# A helical minibinder against a class I SAM-dependent methyltransferase

The starting design is a 74-residue minibinder that lays two helices against the C-terminal region of a class I SAM-dependent methyltransferase from Actinomycetes. All structures and outcomes here come from computation, and none has been measured.

Target sequence, possibly one domain of the protein: MLDIERQTLLAWDAYGTHHQARGTEIPEVDRLAWGYWPTAGPGEEVLGDLTGRRVLDLGSGIGKFPAYLAYKGARVDAVEGARAQHERAVARYSGQAGLHLICADAVEYLIGAEPYDVIYSIHGIPYINPHRLLPTVASALKPGGRLVFSALHTTSAGDGPSTSVTARPETLNLAGGDPLTVQMWVLTPTLWEDLLVDHGLLVDRIDILTAPGSDTPLACALIQARRSPAPPTLW

Starting design: MKKEVKDFKRFEKEYRERAKEYRAKRLEVQEGGTEEAKREAAEMAEKLEADQLAWAEEVLALFESGKISLEELR

This is the structural model for those sequences.
Amino acid sequence: MLDIERQTLLAWDAYGTHHQARGTEIPEVDRLAWGYWPTAGPGEEVLGDLTGRRVLDLGSGIGKFPAYLAYKGARVDAVEGARAQHERAVARYSGQAGLHLICADAVEYLIGAEPYDVIYSIHGIPYINPHRLLPTVASALKPGGRLVFSALHTTSAGDGPSTSVTARPETLNLAGGDPLTVQMWVLTPTLWEDLLVDHGLLVDRIDILTAPGSDTPLACALIQARRSPAPPTLW
Amino acid sequence: MKKEVKDFKRFEKEYRERAKEYRAKRLEVQEGGTEEAKREAAEMAEKLEADQLAWAEEVLALFESGKISLEELR
């Protein structure tokens, strides 16, 4: 784990501890939301039929989305690195059929995992160096398996994505406290696609999601990719 | 540089260039492309997948025979 990834992990752990102390309730959800808008944009339909499939939520946070999918009948493993966020998820969802909550570093978890049909991530992937993460994601997908993730594109202040693979500081708002700083890979859609191609993943679709009925610059990318049915590459 | 290493790096470069052509066609389809554009994008993706498979098999044979190494490809 890189030092800047550890910095972000500590920030998310502090976020979780703060909300534990406040008694913050986990909101009910009745759909996936890939952007920042709970009632707008694409939902779980982008994942297709999950019946009989092995599914991983990568960076699952408080667990509301993988719990929702499990409630709808999916079998979902959910991995979260921040202990306090994981503890919030366990407190709320332990014992739910179809849901397996895991506290682990994403890269270390993926190295040891049996392959998945679908790996999805709602704003989780940008917290990990893609040169470290993407090889393990590619290896953890079955041939023909899918990776579907959303990532920050443009901040509410209008700061667009980077054209180089570098982390940058971003603000994590904390209700009732001082904002936290996280380190994120906020990359252009073209750069994400180039990284995915380098790891044997082809992109089927990229959508830029924005607030409905608003002129805020805040946007995220929703990226749908798949692993080639070819054998693992040696490059 | 060995012929086999040169061949490997050439395949990588050509694959990346064709992947960019696929990207351009895929974006056309997303922006309201015709059924012809959709078929063309699908064919490009299938070709890329087939070429990657064939090339991966050839590269694996080179590794197993000792003709190339991972160090030589970095």

Binder helix 1 presents Arg16, Arg23 and Arg26 to an acidic patch formed by target Glu193, Asp194 and Asp198, while Tyr15 and Ala19 cover target Val197. Binder Tyr22 and Gln30 hydrogen-bond to the target's strand backbone at Val203 and Ile206. Helix 2 runs from target Leu202 along the tail that ends in Leu234 and Trp235.

Each design is made from, and compared with, the best one so far, called the parent.

## The acidic patch

The double mutation p.Arg23Leu/p.Ala56Leu underperforms the parent in silico by a wide margin. Binder Arg23 forms salt bridges with target Glu193 and Asp194, while Ala56 only grazes target Pro231. The variant cannot be placed reliably on the target. Lost charge pairing or crowding near the tail could be responsible, and neither mutation is kept.

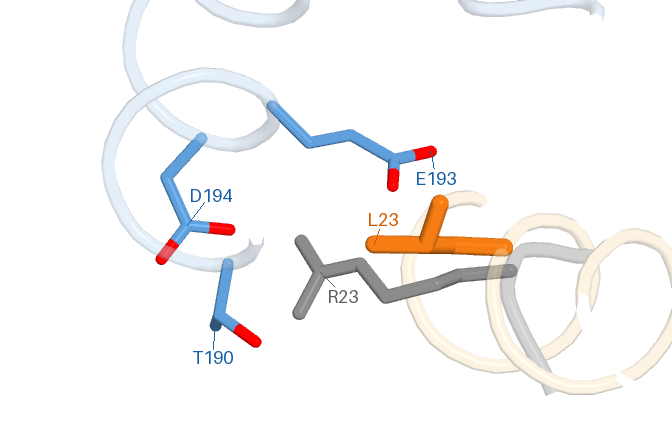
The p.Arg23Leu site is overlaid on the parent's pose, with the old side chain gray, the new one orange, and target Thr190, Glu193 and Asp194 blue. Here and below, any dashes link polar atoms that lie close in one sampled model; a bond that most other predictions lack is treated as absent in the text.

With p.Arg26Asp, the design heavily underperforms in silico. Binder Arg26 pairs with target Glu193 and lies against Val203 and Asp204, whereas the aspartate variant has no dependable binding geometry. A short, negative side chain probably gives up that reach and is repelled by the acidic surface. Arg26 stays.

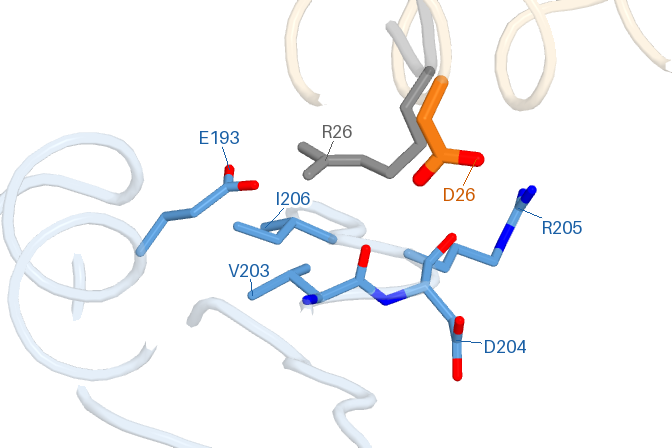
The p.Arg26Asp site is overlaid on the parent's pose beside target Glu193, Val203 and Asp204.

## Along helix 2

The p.Ala45Val design runs about level with the parent in silico. Binder Ala45 brushes target Leu202 and Arg226, and valine brushes only Arg226. The extra bulk seems to find little to engage at this peripheral site, so the parent is unchanged.

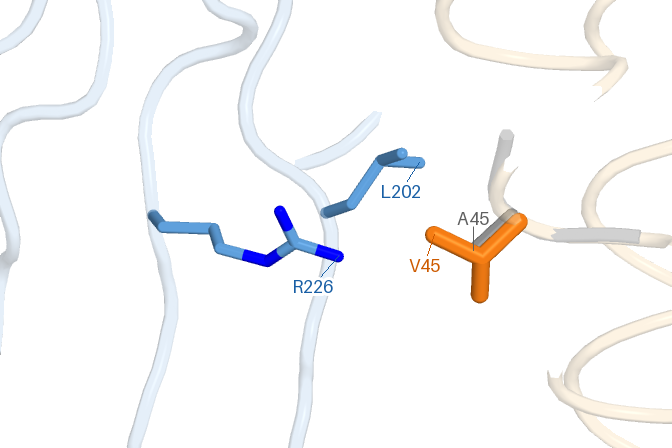
The p.Ala45Val site is shown with target Leu202 and Arg226.

Next, p.Trp55Lys outperforms the parent in silico and is carried forward. Neither tryptophan nor lysine holds a consistent contact with the target, so the contacts do not explain the gain. Lysine may simply be better suited to a position left in water.

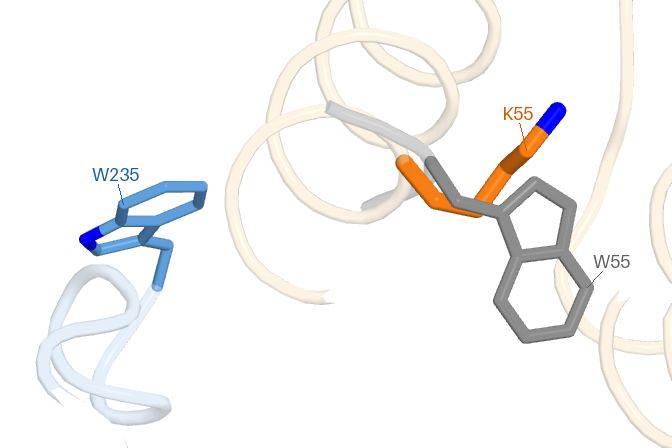
The p.Trp55Lys site is shown with target Trp235.

Adding p.Phe63Ile gives a design that outperforms in silico and becomes the parent. Binder Phe63 rests on target Leu234 in the starting design but has no stable contact once Lys55 is present, and isoleucine just reaches Leu234. Elsewhere, binder Phe8 and Phe11 settle against target Trp235, and Arg26 gains a hydrogen bond to the backbone of target Val203. Binder Glu49 and Leu53 lose contact with target Ser228 and Pro231, respectively. The benefit may come from this reseating more than from isoleucine's own contact.

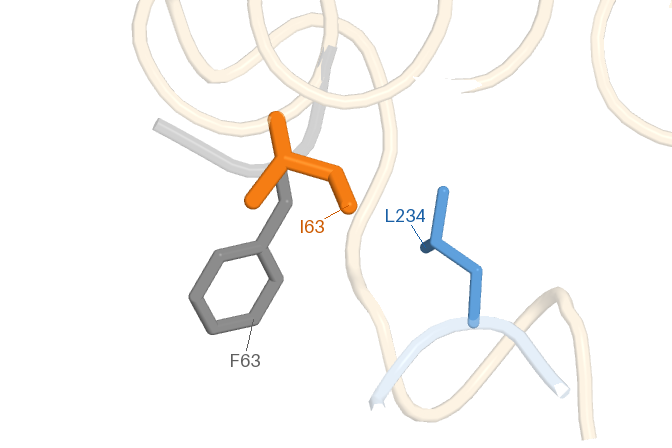
The p.Phe63Ile site is shown with target Leu234.

## Glutamines at the strand and tail

In silico, p.Gln30Leu underperforms severely and is set aside. Binder Gln30 lies along target Arg205 and hydrogen-bonds to the backbone of Ile206. The variant's placement is uncertain, but a leucine side chain cannot make that bond, which plausibly leaves a polar backbone group without a partner.

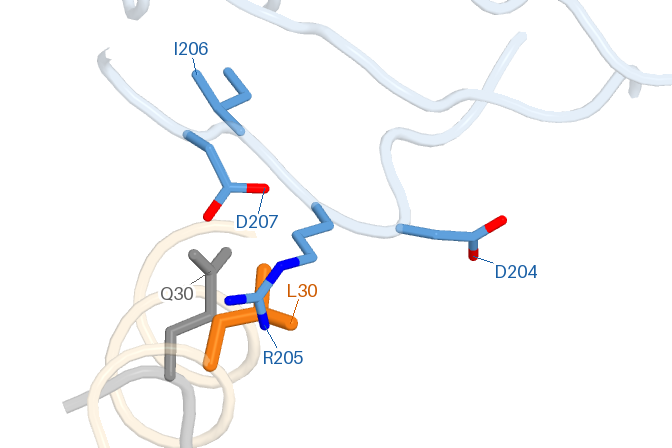
The p.Gln30Leu site is overlaid on the parent's pose near target Arg205 and Ile206.

The mutation p.Gln52Ala greatly underperforms this parent in silico. Binder Gln52 hydrogen-bonds to target Ser228 and touches Ala230 and Trp235, and with alanine no reliable arrangement emerges. This particular parent appears to depend on the glutamine to hold the target's tail, and Gln52 is retained.

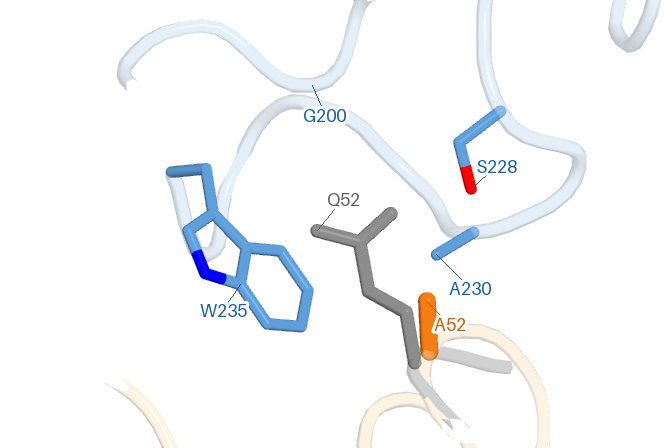
The p.Gln52Ala site is overlaid on the parent's pose among target Ser228, Ala230 and Trp235.

## Around target Leu202 and Arg205

Together, p.Glu31Asp/p.Glu49Phe outperform the parent in silico, and both are carried forward. In the binder's loop, Glu31 has no lasting target contact. Asp31 forms a salt bridge with target Arg205, although it also sits near the like charge of Asp207, and the backbone of binder Gln30 gains a hydrogen bond to Arg205.

On helix 2, Glu49 touches target Leu202 and Pro229 and pairs with Arg226. Phe49 gives up that salt bridge but spreads over Leu202 and the stretch from Arg226 to Pro229. A broad ring may suit this surface of leucine, proline and arginine stems, but its contribution cannot be separated from that of Asp31.

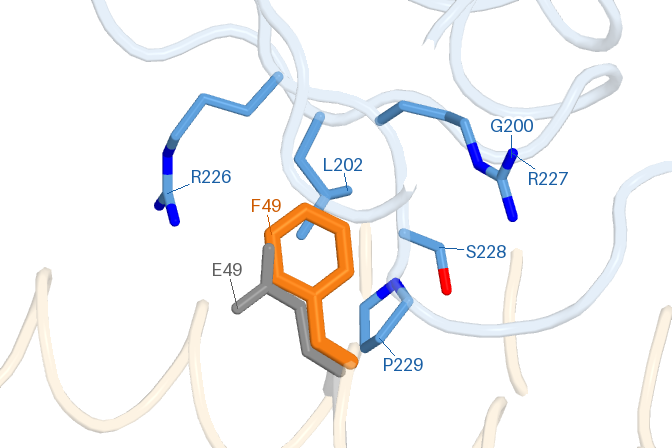
The p.Glu49Phe site is shown with target Leu202 and Arg226 through Pro229.

At the neighboring position, p.Leu48Phe underperforms sharply in silico. Both side chains rest against target Leu202. Binder Tyr15 gains a hydrogen bond to the backbone of target Val197 and Tyr22 meets Leu202, while Arg26 loses its bond to the backbone of target Val203. The larger ring may displace helix 1, though these mixed changes do not clearly explain so large a drop. Leu48 stays.

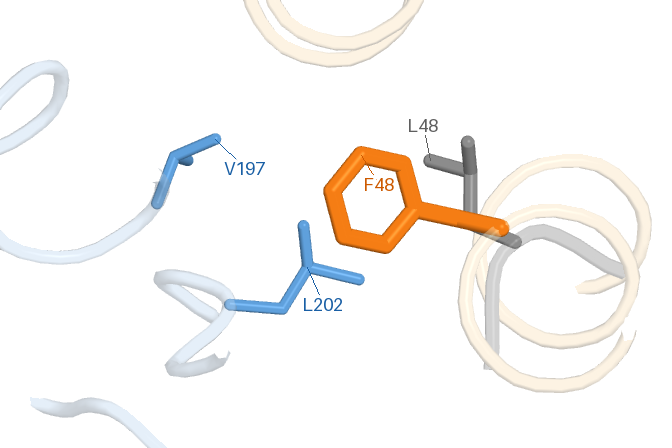
The p.Leu48Phe site is shown with target Val197 and Leu202.

## The target's helix and tail

The p.Arg16Lys/p.Leu60Phe design roughly matches the parent in silico and is not adopted. Lysine preserves the salt bridge that binder Arg16 makes with target Asp198. Phenylalanine keeps Leu60's contact with target Leu234 and exchanges Pro231 for Pro232. Each mutation conserves the local chemistry, which may be why little changes, although opposing effects could also cancel.

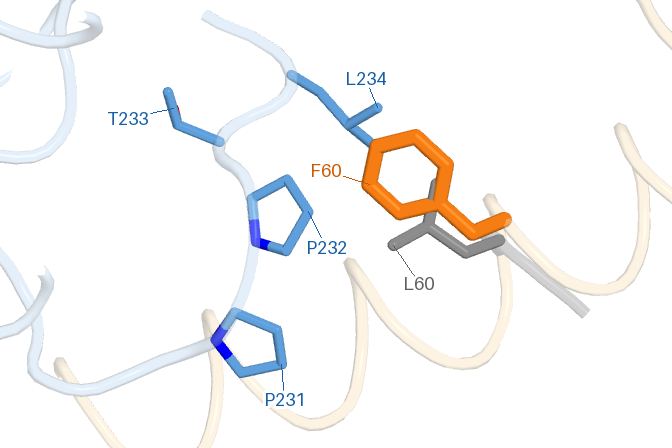
The p.Leu60Phe site is shown with target Pro231, Pro232 and Leu234.

Combining p.Ala19Tyr/p.Arg26Asp yields a design that underperforms by a large margin in silico. In the parent, Ala19 sits against target Val197, and Arg26 engages target Glu193, Val203 and Asp204. The variant has no trustworthy placement and is dropped. Since p.Arg26Asp alone is very costly in the starting design, it could account for this result, leaving the effect of tyrosine unknown.

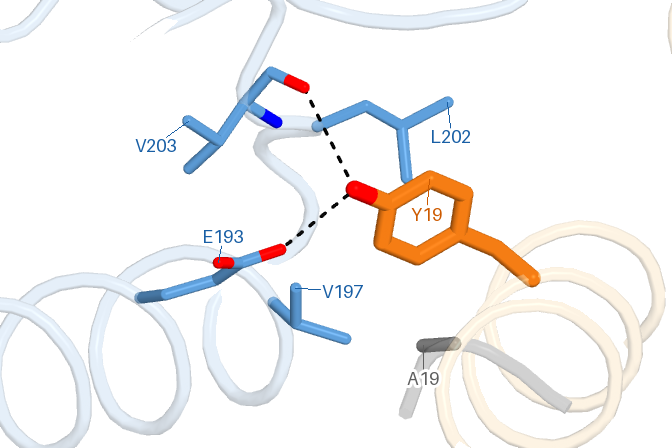
The p.Ala19Tyr site is shown with target Glu193, Val197 and Leu202.

Made again on the current parent, p.Gln52Ala comes out about even in silico. The hydrogen bond to target Ser228 disappears, but alanine still touches Trp235. This parent differs from the earlier one by Asp31 and Phe49, so their added contacts may make the bond dispensable. The cost of a mutation can thus depend on the rest of the interface. With no gain, Gln52 remains.

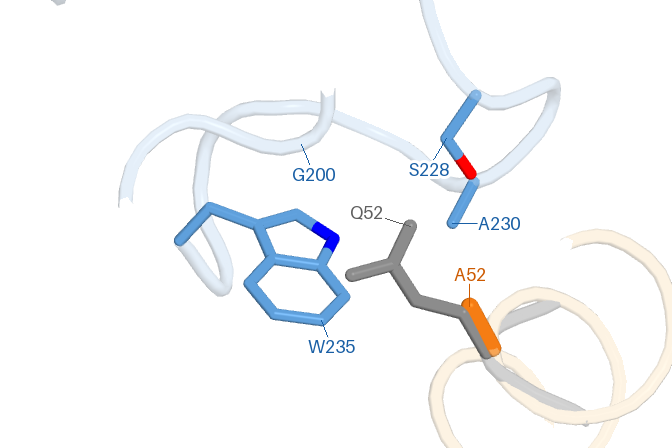
The p.Gln52Ala site is shown with target Ser228, Ala230 and Trp235.

With p.Phe8Tyr, performance in silico is essentially unchanged. Binder Phe8 leans on target Trp235, whereas tyrosine hydrogen-bonds to the backbone of target Leu234. The nonpolar and polar contacts seem to be of similar value, and the parent stands.

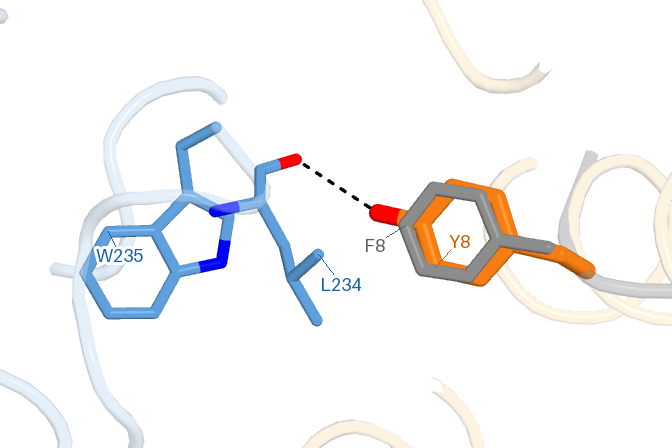
The p.Phe8Tyr site is shown with target Leu234 and Trp235.

## Across the target's strands

The pair p.Glu46Val/p.Phe49Leu strongly underperforms in silico and is discarded. Binder Glu46 forms a salt bridge with target Arg226, while valine makes no persistent contact. Leu49 still reaches target Leu202, Arg226 and Ser228 but loses the ring's contacts with Arg227 and Pro229. Binder Tyr22 picks up a contact with Leu202. The lost charge pair, the reduced coverage or both may explain the decline.

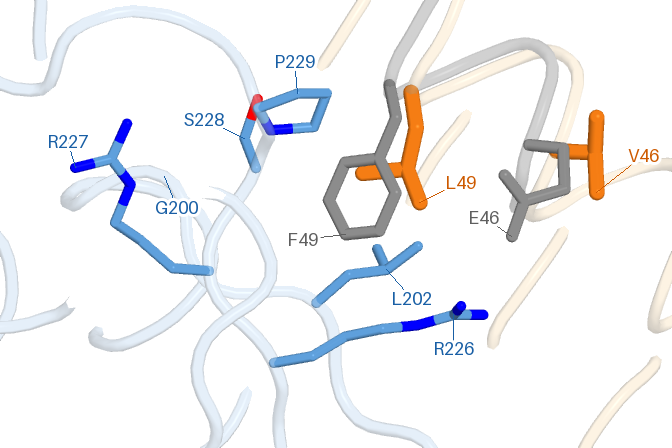
The p.Glu46Val/p.Phe49Leu sites are shown with target Leu202 and Arg226 through Pro229.

On helix 1, p.Tyr22Trp/p.Arg26Met underperforms the parent drastically in silico. Binder Tyr22 and Arg26 both hydrogen-bond to the backbone of target Val203, and Arg26 also pairs with Glu193. The variant cannot be positioned with confidence. Tryptophan lacks tyrosine's hydroxyl and methionine lacks arginine's charge, so lost polar contacts are a likely cause, though neither mutation is tested alone. Neither is kept.

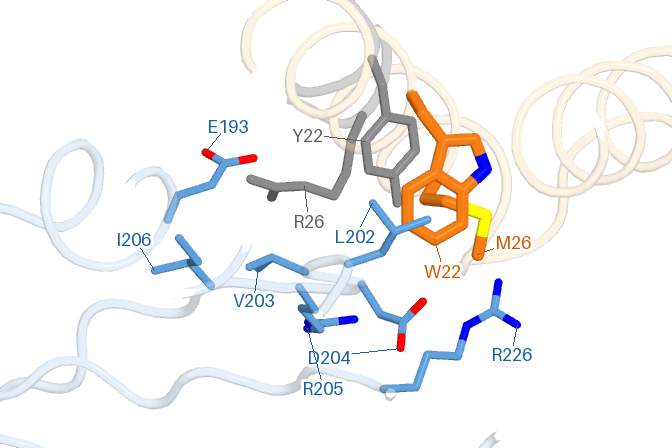
The p.Tyr22Trp/p.Arg26Met sites are shown with target Glu193, Leu202, Val203 and Asp204.

## The whole interface

The best design carries p.Glu31Asp/p.Glu49Phe/p.Trp55Lys/p.Phe63Ile. It far outperforms the starting design in silico, and its interface is predicted with confidence.

Final design: MKKEVKDFKRFEKEYRERAKEYRAKRLEVQDGGTEEAKREAAEMAEKLFADQLAKAEEVLALIESGKISLEELR

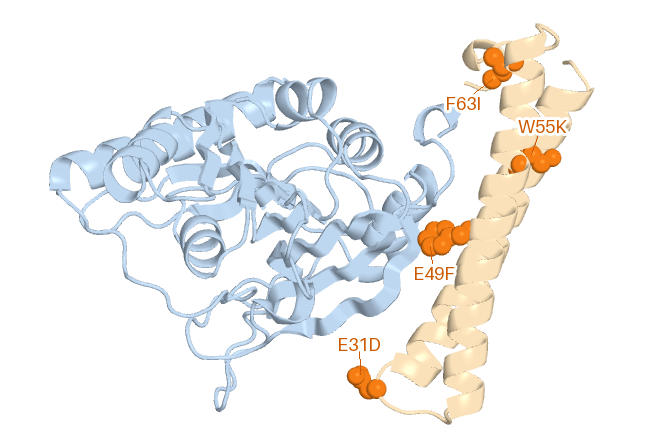
The final complex is shown with the target pale blue, the binder pale orange, and side chains that differ from the start as orange spheres.

The predictions favor positive side chains at binder positions 16, 23 and 26, facing the target's acidic helix, with the clearest evidence for Arg26. They also favor side chains that hydrogen-bond to the target's strand backbone, as Tyr22, Arg26 and Gln30 do. Around target Leu202, Arg205 and Arg226, the preferred combination is leucine at 48, an aromatic ring at 49, and acidic residues at 31 and 46.

Along the target's tail, the modelled contacts are mostly nonpolar, involving binder Phe8, Phe11, Leu53, Ala56, Val59 and Leu60. Glutamine is the safer choice at 52, although its importance depends on the background. Lysine at 55 and isoleucine at 63 are preferred to the original aromatics despite little direct contact.

The predictions argue against a negative charge at 26, leucine at 30 and phenylalanine at 48. Nonpolar replacements for Arg23, Arg26 or Glu46 also look risky, though that evidence comes only from paired mutations.